The target was a helix-turn-helix transcriptional regulator from Atopobiaceae, possibly just one domain of it, and the site was a helical face with its neighbouring loops. The binder was a 118-residue nanobody. All structures and binding outcomes here came from computation, with nothing measured experimentally.

Target sequence: MLHAMQIIPDVARTHVCTQVEVDMRSMLKVRLFEADMSQKELAERVGVSKDTVWRWTTDEGVGSMTLRRAVEVSEVLGCDVDGQFGLFRR

Starting nanobody: QVQLQESGGGLVQAGGSLRLSCAGSGRTSSILVVAWFRQAPGKEREFVSSIRMSDGSAVYRDSVKGRFTIARDNAANAVYLQMNSLKPEDTAVYYCAALLRYESSDYWGQGTQVTVSS

Predicted starting complex, target first:
Amino acid sequence: MLHAMQIIPDVARTHVCTQVEVDMRSMLKVRLFEADMSQKELAERVGVSKDTVWRWTTDEGVGSMTLRRAVEVSEVLGCDVDGQFGLFRR
Amino acid sequence: QVQLQESGGGLVQAGGSLRLSCAGSGRTSSILVVAWFRQAPGKEREFVSSIRMSDGSAVYRDSVKGRFTIARDNAANAVYLQMNSLKPEDTAVYYCAALLRYESSDYWGQGTQVTVSS
């Protein structure tokens, strides 16, 4: 039913990301939803501000998450750090 | 707004099967993920399965993997949970919920009761 999310044309996929950065997508919002956990609750359990968790839910901000924080978050949520069920998607 | 309607619950003997449906209406094109949760009496609500609407990729809690299958049906504007080899431990109210791409709030259905007798 719902392929309406495919708003990015194939042309965008043929362009190589610049050498300055890798274009990564945050999956944290999805993993929070699956864990039935609010951003506030995650912030409390990991020991960071709600603004920090919010930043991690954005594509622009997910890259600010250290590896140590990613491991902590994945353990709290019961998911992987990377891969199909991880916190990021390339 | 999005509205979700569950159906397909009922009473079934252990080892049996049920198919739950989650029908969506409203602005369903913004839905990113649909998930099933369940809540048994006296227990916290728990994740069962989810499907990403863009590519159909699915996640399952370990205890239902291999027995339950989540699928989307574009023509029916619906998501289904096929539940096979049901056990008494699967008895719960099952909820479907939707995560939208551009909103911070989730949308939830009203729930449908599944009862598995031994």

Numbering runs sequentially along each chain rather than following an antibody scheme. At the outset, the nanobody's Val33, Ala35, Phe37, Ala97 and Leu99 surrounded target Phe33. Its Ser50 hydrogen-bonded to target Glu34, and its Arg45 formed a salt bridge with target Asp36. Each variant was built on the incumbent, the best design up to that point, and compared with it.

The first variant had alanine in place of Asp106 in CDR3, and the predicted consequence was stronger binding. Both side chains lay against target Phe33, but an aromatic ring is probably a poor neighbour for a carboxylate, which prefers water. An unfavourable approach between binder Arg101 and target Arg25 also disappeared. This became the incumbent.

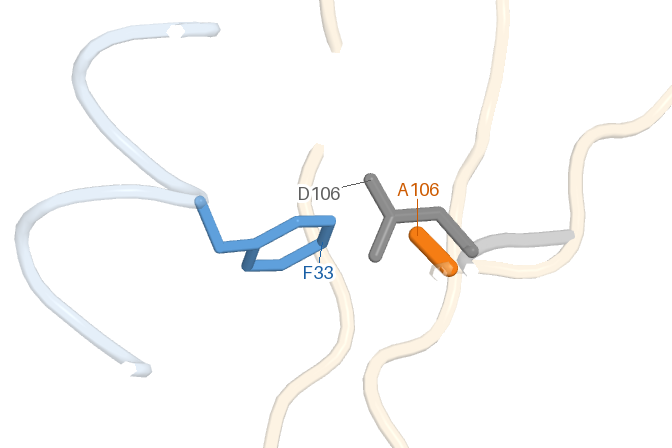
Alanine in place of Asp106 beside target Phe33, with the old side chain gray, the new one orange and target residues blue. Dashes in these pictures mark polar contacts in a single prediction; a bond that most other predictions lack is treated as absent in the text.

With serine in place of Leu32, arginine in place of Val33 and glycine in place of Ser104, the design would be expected to finish far behind the incumbent. Ser32 let go of target Val30, while Arg33 kept that contact but lost target Phe33. Binder Phe37, Leu99 and Leu100 lost contacts too. Polar residues may have disrupted the hydrophobic patch, though no single mutation could be blamed.

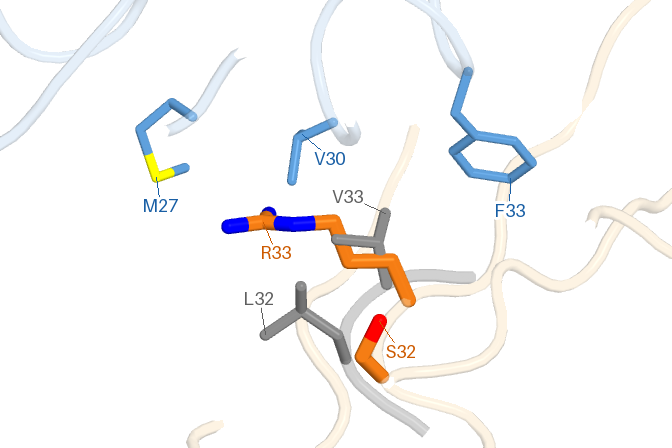
Arginine in place of Val33 and serine in place of Leu32, with target Met27, Val30 and Phe33.

Given glycine in place of Arg52 and threonine in place of Ser57, both in CDR2, the nanobody was predicted to bind more readily. Arg52 had pressed against target Arg89, positive against positive, and glycine removed that encounter. Where serine had only grazed target Gln84, threonine, with its extra methyl, rested against both Gln84 and Phe85. Either could have helped, and both were carried forward.

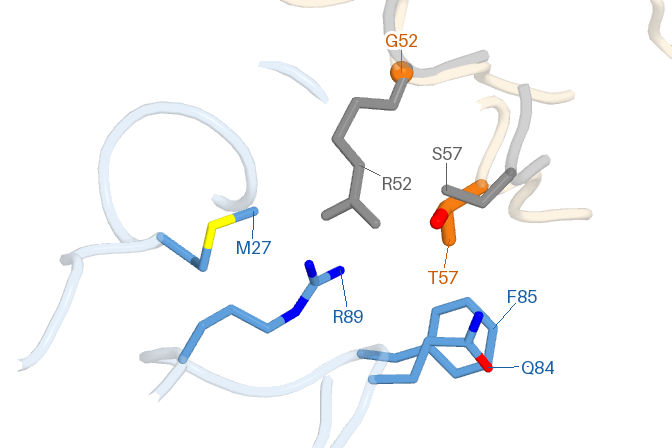
Threonine in place of Ser57 and glycine in place of Arg52, with target Gln84, Phe85 and Arg89.

For alanine in place of Ser50, the model indicated a weaker interface. Serine had hydrogen-bonded to target Glu34, which alanine hardly reached. Since only the hydroxyl was removed, the likely cost was leaving that carboxylate without its partner.

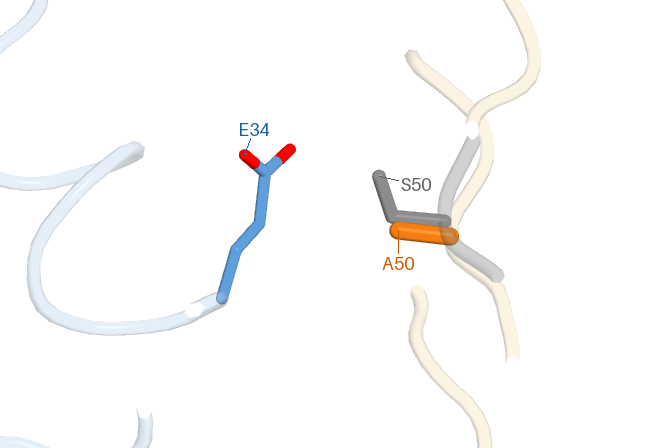
Alanine in place of Ser50, near target Glu34.

Threonine in place of Ala35, in CDR1, lowered predicted affinity sharply. Both residues touched target Phe33, so the contacts alone did not explain it. A branched, partly polar side chain may simply have been too much for the space beside the ring.

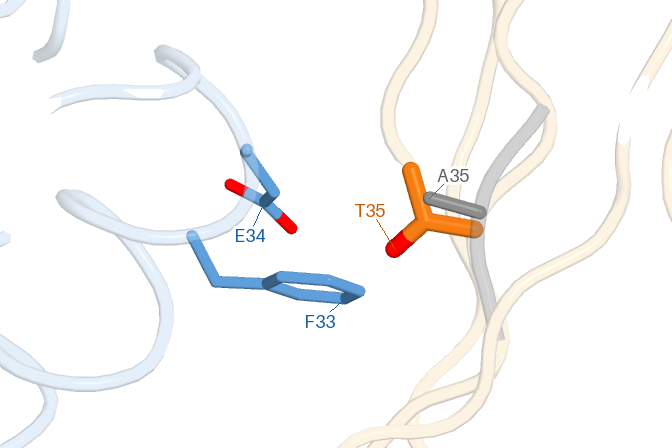
Threonine in place of Ala35, with target Phe33 and Glu34.

Next came isoleucine in place of Ala58 and asparagine in place of Ser104, which left computed binding about the same. Position 58 still only brushed target Phe85, and asparagine took over serine's hydrogen bond to target Gln39. Neither mutation was kept.

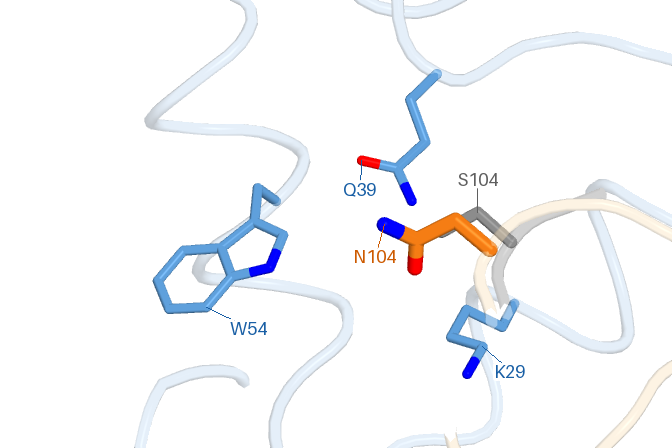
Asparagine in place of Ser104, with target Lys29, Gln39 and Trp54.

A variant with asparagine in place of Leu99, methionine in place of Leu100 and glutamate in place of Arg101 was projected to trail the incumbent badly. Leu99 had spanned target Lys29, Val30 and Phe33, whereas asparagine reached only Phe33. Met100 kept a backbone hydrogen bond to target Lys29, and Glu101 traded its own for a salt bridge with target Arg25. That charge pair apparently could not make up for what was lost.

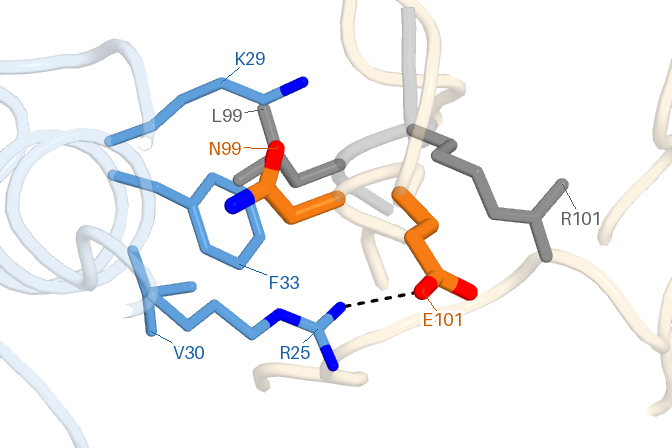
Asparagine in place of Leu99 and glutamate in place of Arg101, with target Arg25, Lys29, Val30 and Phe33.

With isoleucine in place of Ser50, the nanobody was expected to bind far less readily. Isoleucine touched target Phe33 and Glu34 but could not hydrogen-bond to the glutamate, and binder Phe37 lost its contact with Glu34. Nonpolar bulk seemed a poor exchange for a hydroxyl next to a charge.

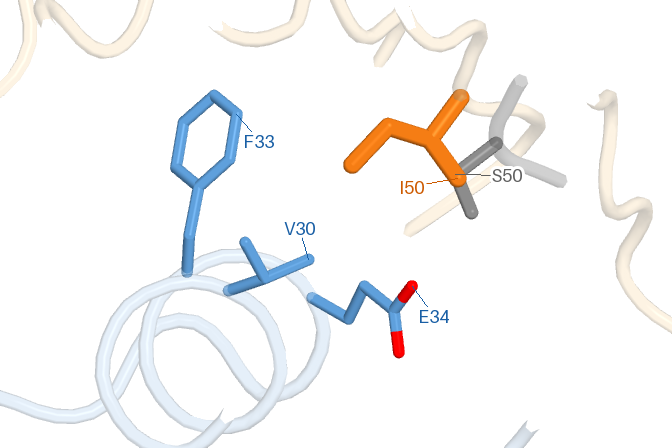
Isoleucine in place of Ser50, with target Val30, Phe33 and Glu34.

Isoleucine in place of Leu100 left the modelled interface about as strong as before. The backbone hydrogen bond to target Lys29 faded to a glancing contact, suggesting that this bond was dispensable by itself. The incumbent stayed.

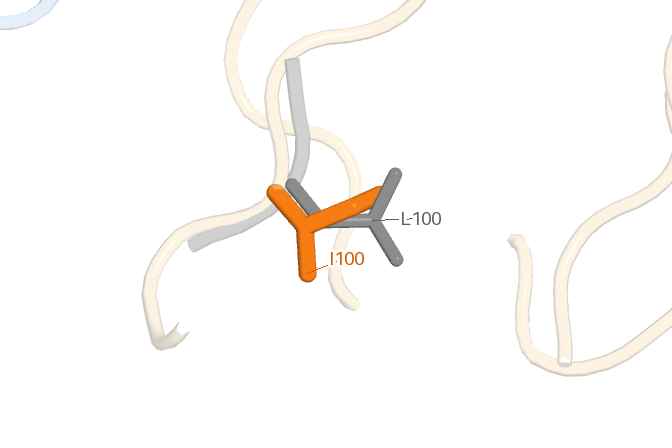
Isoleucine in place of Leu100, with no target residue close enough to draw.

Leucine in place of Ser50, together with serine in place of Ala58, lowered predicted affinity. Position 58 remained marginal to target Phe85. Leucine behaved much as isoleucine had at position 50, touching target Phe33 and Glu34 while the hydrogen bond and binder Phe37's contact with Glu34 vanished. That made it the likelier cause.

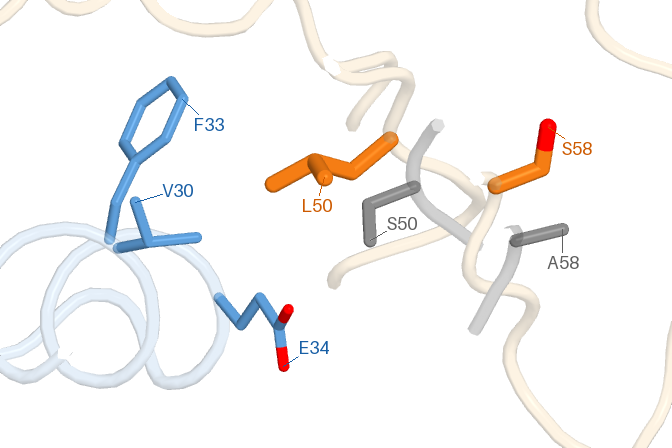
Leucine in place of Ser50 and serine in place of Ala58, with target Val30, Phe33 and Glu34.

Asparagine in place of Val33, tyrosine in place of Leu99 and methionine in place of Leu100 together brought much weaker predicted binding. The nanobody could not be placed reliably, so there were no new contacts to read. Val33 and Leu99 had both covered target Val30 and Phe33, and changing them at once plausibly undid that fit.

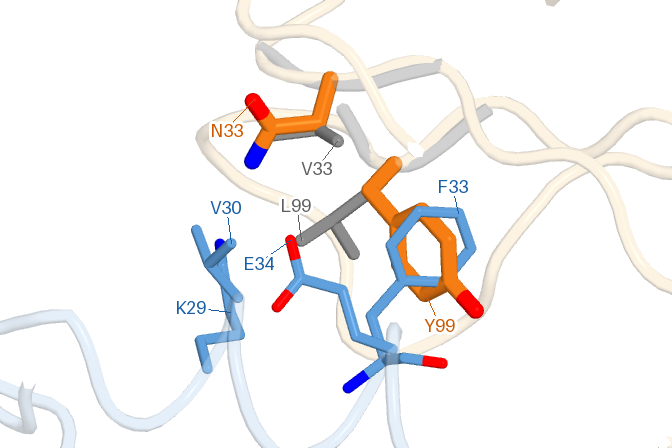
Asparagine in place of Val33 and tyrosine in place of Leu99, laid onto the earlier pose with target Lys29, Val30, Phe33 and Glu34.

Were it tested, a variant with isoleucine in place of Val33, phenylalanine in place of Leu99 and serine in place of Glu103 should fall far short of the incumbent. Its position on the target was again uncertain. Both residues facing target Val30 and Phe33 stayed hydrophobic, hinting that shape mattered too, although Glu103, whose backbone had bonded to target Lys29, also changed.

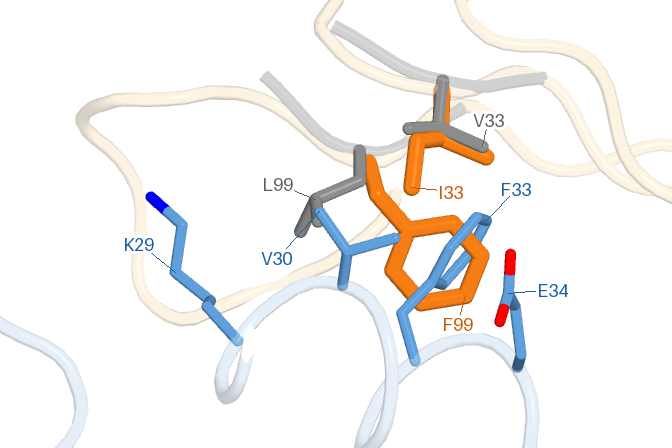
Phenylalanine in place of Leu99 and isoleucine in place of Val33, laid onto the earlier pose with target Lys29, Val30, Phe33 and Glu34.

Carrying arginine in place of both Val33 and Leu99, the nanobody was predicted to bind much less readily. No dependable arrangement emerged. Two long, positive side chains probably suited neither the nonpolar surface of target Val30 and Phe33 nor the neighbouring Lys29.

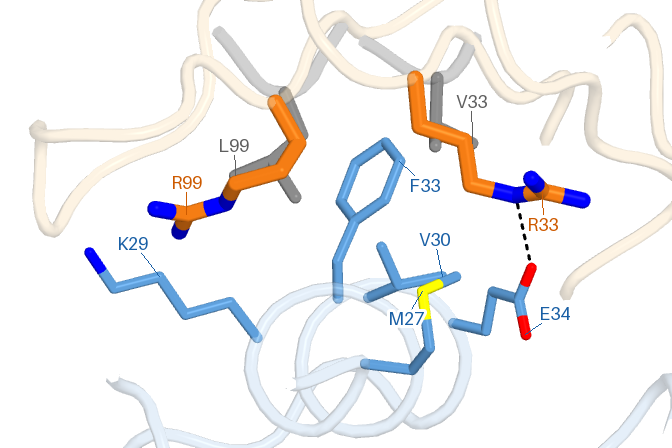
Arginine in place of both Leu99 and Val33, with target Met27, Lys29, Val30, Phe33 and Glu34.

Threonine in place of Val33, asparagine in place of Ser50 and serine in place of Ala106 greatly weakened the modelled interface. Thr33 kept target Phe33 but lost Val30, Asn50 still hydrogen-bonded to target Glu34, and Ser106 still touched Phe33. Extra polarity around the ring may have hurt, and retaining the bond to Glu34 was not enough.

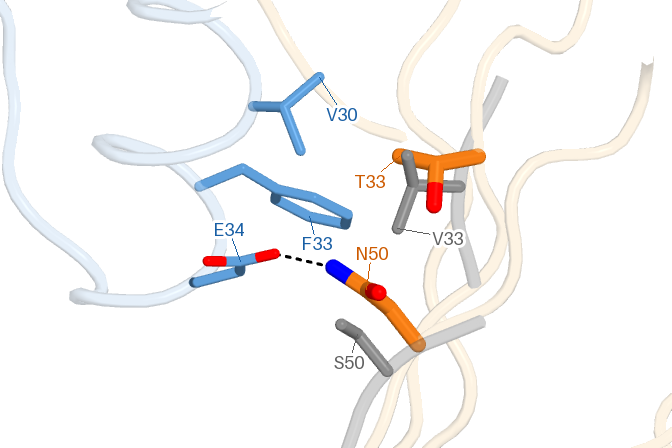
Threonine in place of Val33 and asparagine in place of Ser50, with target Val30, Phe33 and Glu34.

Tyrosine in place of Val33, leucine in place of Val59 and glutamate in place of Ser104 raised predicted affinity. Tyrosine kept target Val30 and Phe33 and extended to Met27, while Leu59 stayed against target Phe85. Glu104 gave up the hydrogen bond to target Gln39 but still lay against it, and formed a salt bridge with target Lys50. Framework Trp108 also gained contact with target Asp36. Wider nonpolar coverage and the charge pair were both plausible contributors, and all three mutations entered the incumbent.

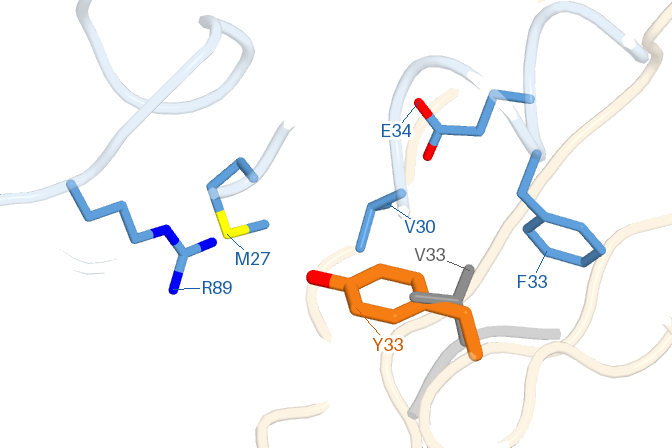
Tyrosine in place of Val33, with target Met27, Val30, Phe33, Glu34 and Arg89.

The computed consequence of arginine in place of Ala58, valine in place of Leu99 and leucine in place of Glu103 was much weaker binding. The complex could not be modelled with confidence. Valine may have been too short to span target Lys29, Val30 and Phe33 as leucine had, but its effect was not isolated.

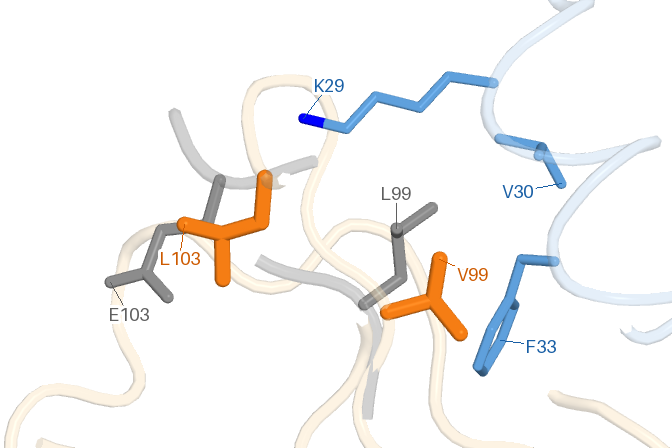
Valine in place of Leu99 and leucine in place of Glu103, laid onto the earlier pose with target Lys29, Val30 and Phe33.

With alanine in place of Ser50, aspartate in place of Ala98 and isoleucine in place of Leu99, the design was expected to come out behind the incumbent. Ile99 kept leucine's three partners, but Ala50 and Asp98 made no lasting contact, and the nanobody shifted. Its Tyr33 and Ala35 left target Phe33, and its Arg45 exchanged the salt bridge with target Asp36 for a hydrogen bond to the backbone of Phe33. Binder Phe47 also picked up new contacts. Ala50 had already cost predicted binding alone, so it probably contributed.

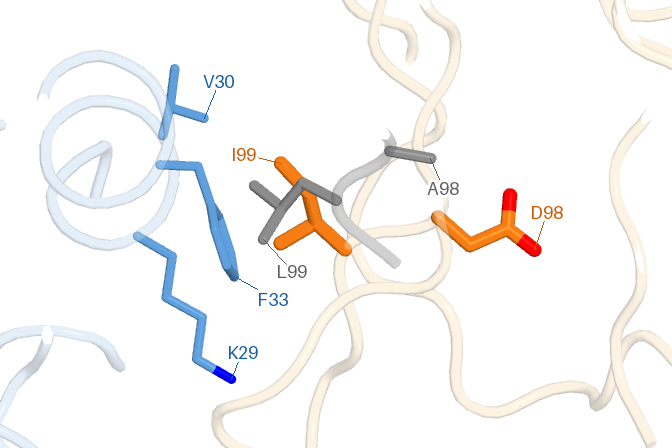
Isoleucine in place of Leu99 and aspartate in place of Ala98, with target Lys29, Val30 and Phe33.

Given arginine in place of Ala58, phenylalanine in place of Leu99 and proline in place of Arg101, the nanobody was predicted to bind far less readily. No trustworthy placement was found. Phenylalanine may have crowded leucine's spot, and proline could have reshaped the loop where Arg101's backbone had bonded to target Lys29.

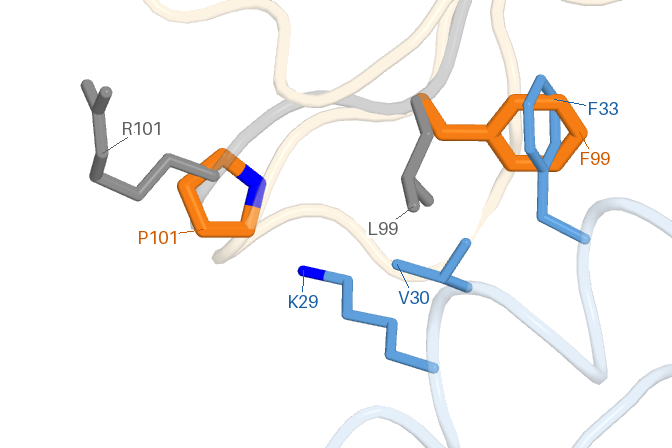
Phenylalanine in place of Leu99 and proline in place of Arg101, laid onto the earlier pose with target Lys29, Val30 and Phe33.

Arginine in place of Ala106 left the modelled interface roughly as strong as before, and was not kept. It stayed against target Phe33 and added a hydrogen bond to the backbone of target Met37. Since a large residue fitted here, alanine's earlier benefit probably came from removing the aspartate rather than from being small.

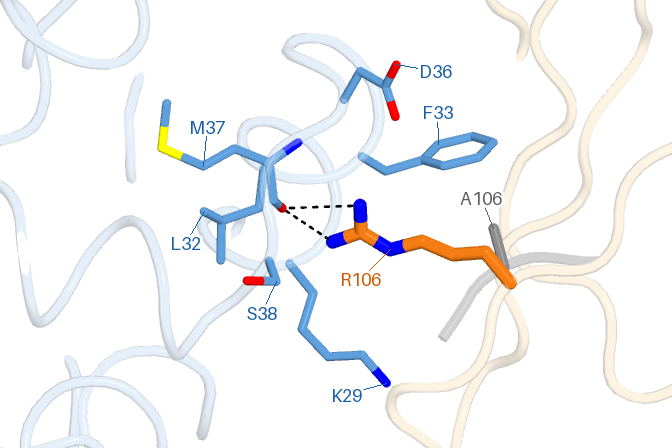
Arginine in place of Ala106, with target Phe33, Asp36, Met37 and Ser38.

The best design overall carried Tyr33, Gly52, Thr57, Leu59, Glu104 and Ala106. It was predicted to bind far better than the starting nanobody, with a confidently modelled interface in which binder Asp55 also formed a salt bridge with target Arg89.

Final nanobody: QVQLQESGGGLVQAGGSLRLSCAGSGRTSSILYVAWFRQAPGKEREFVSSIGMSDGTALYRDSVKGRFTIARDNAANAVYLQMNSLKPEDTAVYYCAALLRYEESAYWGQGTQVTVSS

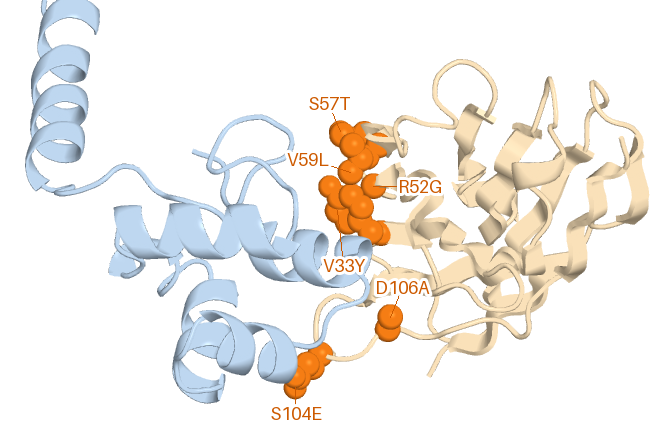
The whole final complex, with the target pale blue, the binder pale orange and side chains that differ from the start as orange spheres.

Overall, the predictions favored a close-fitting, largely nonpolar cover over target Val30 and Phe33. On the binder, that meant alanine at 35, leucine at 99 and a residue such as tyrosine at 33, supported by Phe37 and Ala97. Every variant that replaced Leu99 did worse, though always alongside other mutations. Position 50 was best served by serine's small hydroxyl facing target Glu34, while position 106 accepted alanine or arginine.

Around that core, the favored design paired binder Arg45, Asp55 and Glu104 with target Asp36, Arg89 and Lys50, respectively. It also laid Thr57 and Leu59 against target Phe85 and presented CDR3 backbone to target Lys29. Positions 58 and 100 tolerated isoleucine. The predictions argued against threonine at 35, nonpolar residues at 50 and aspartate at 106 and, less directly, against arginine at 52 or small polar or charged residues at 33 and 99.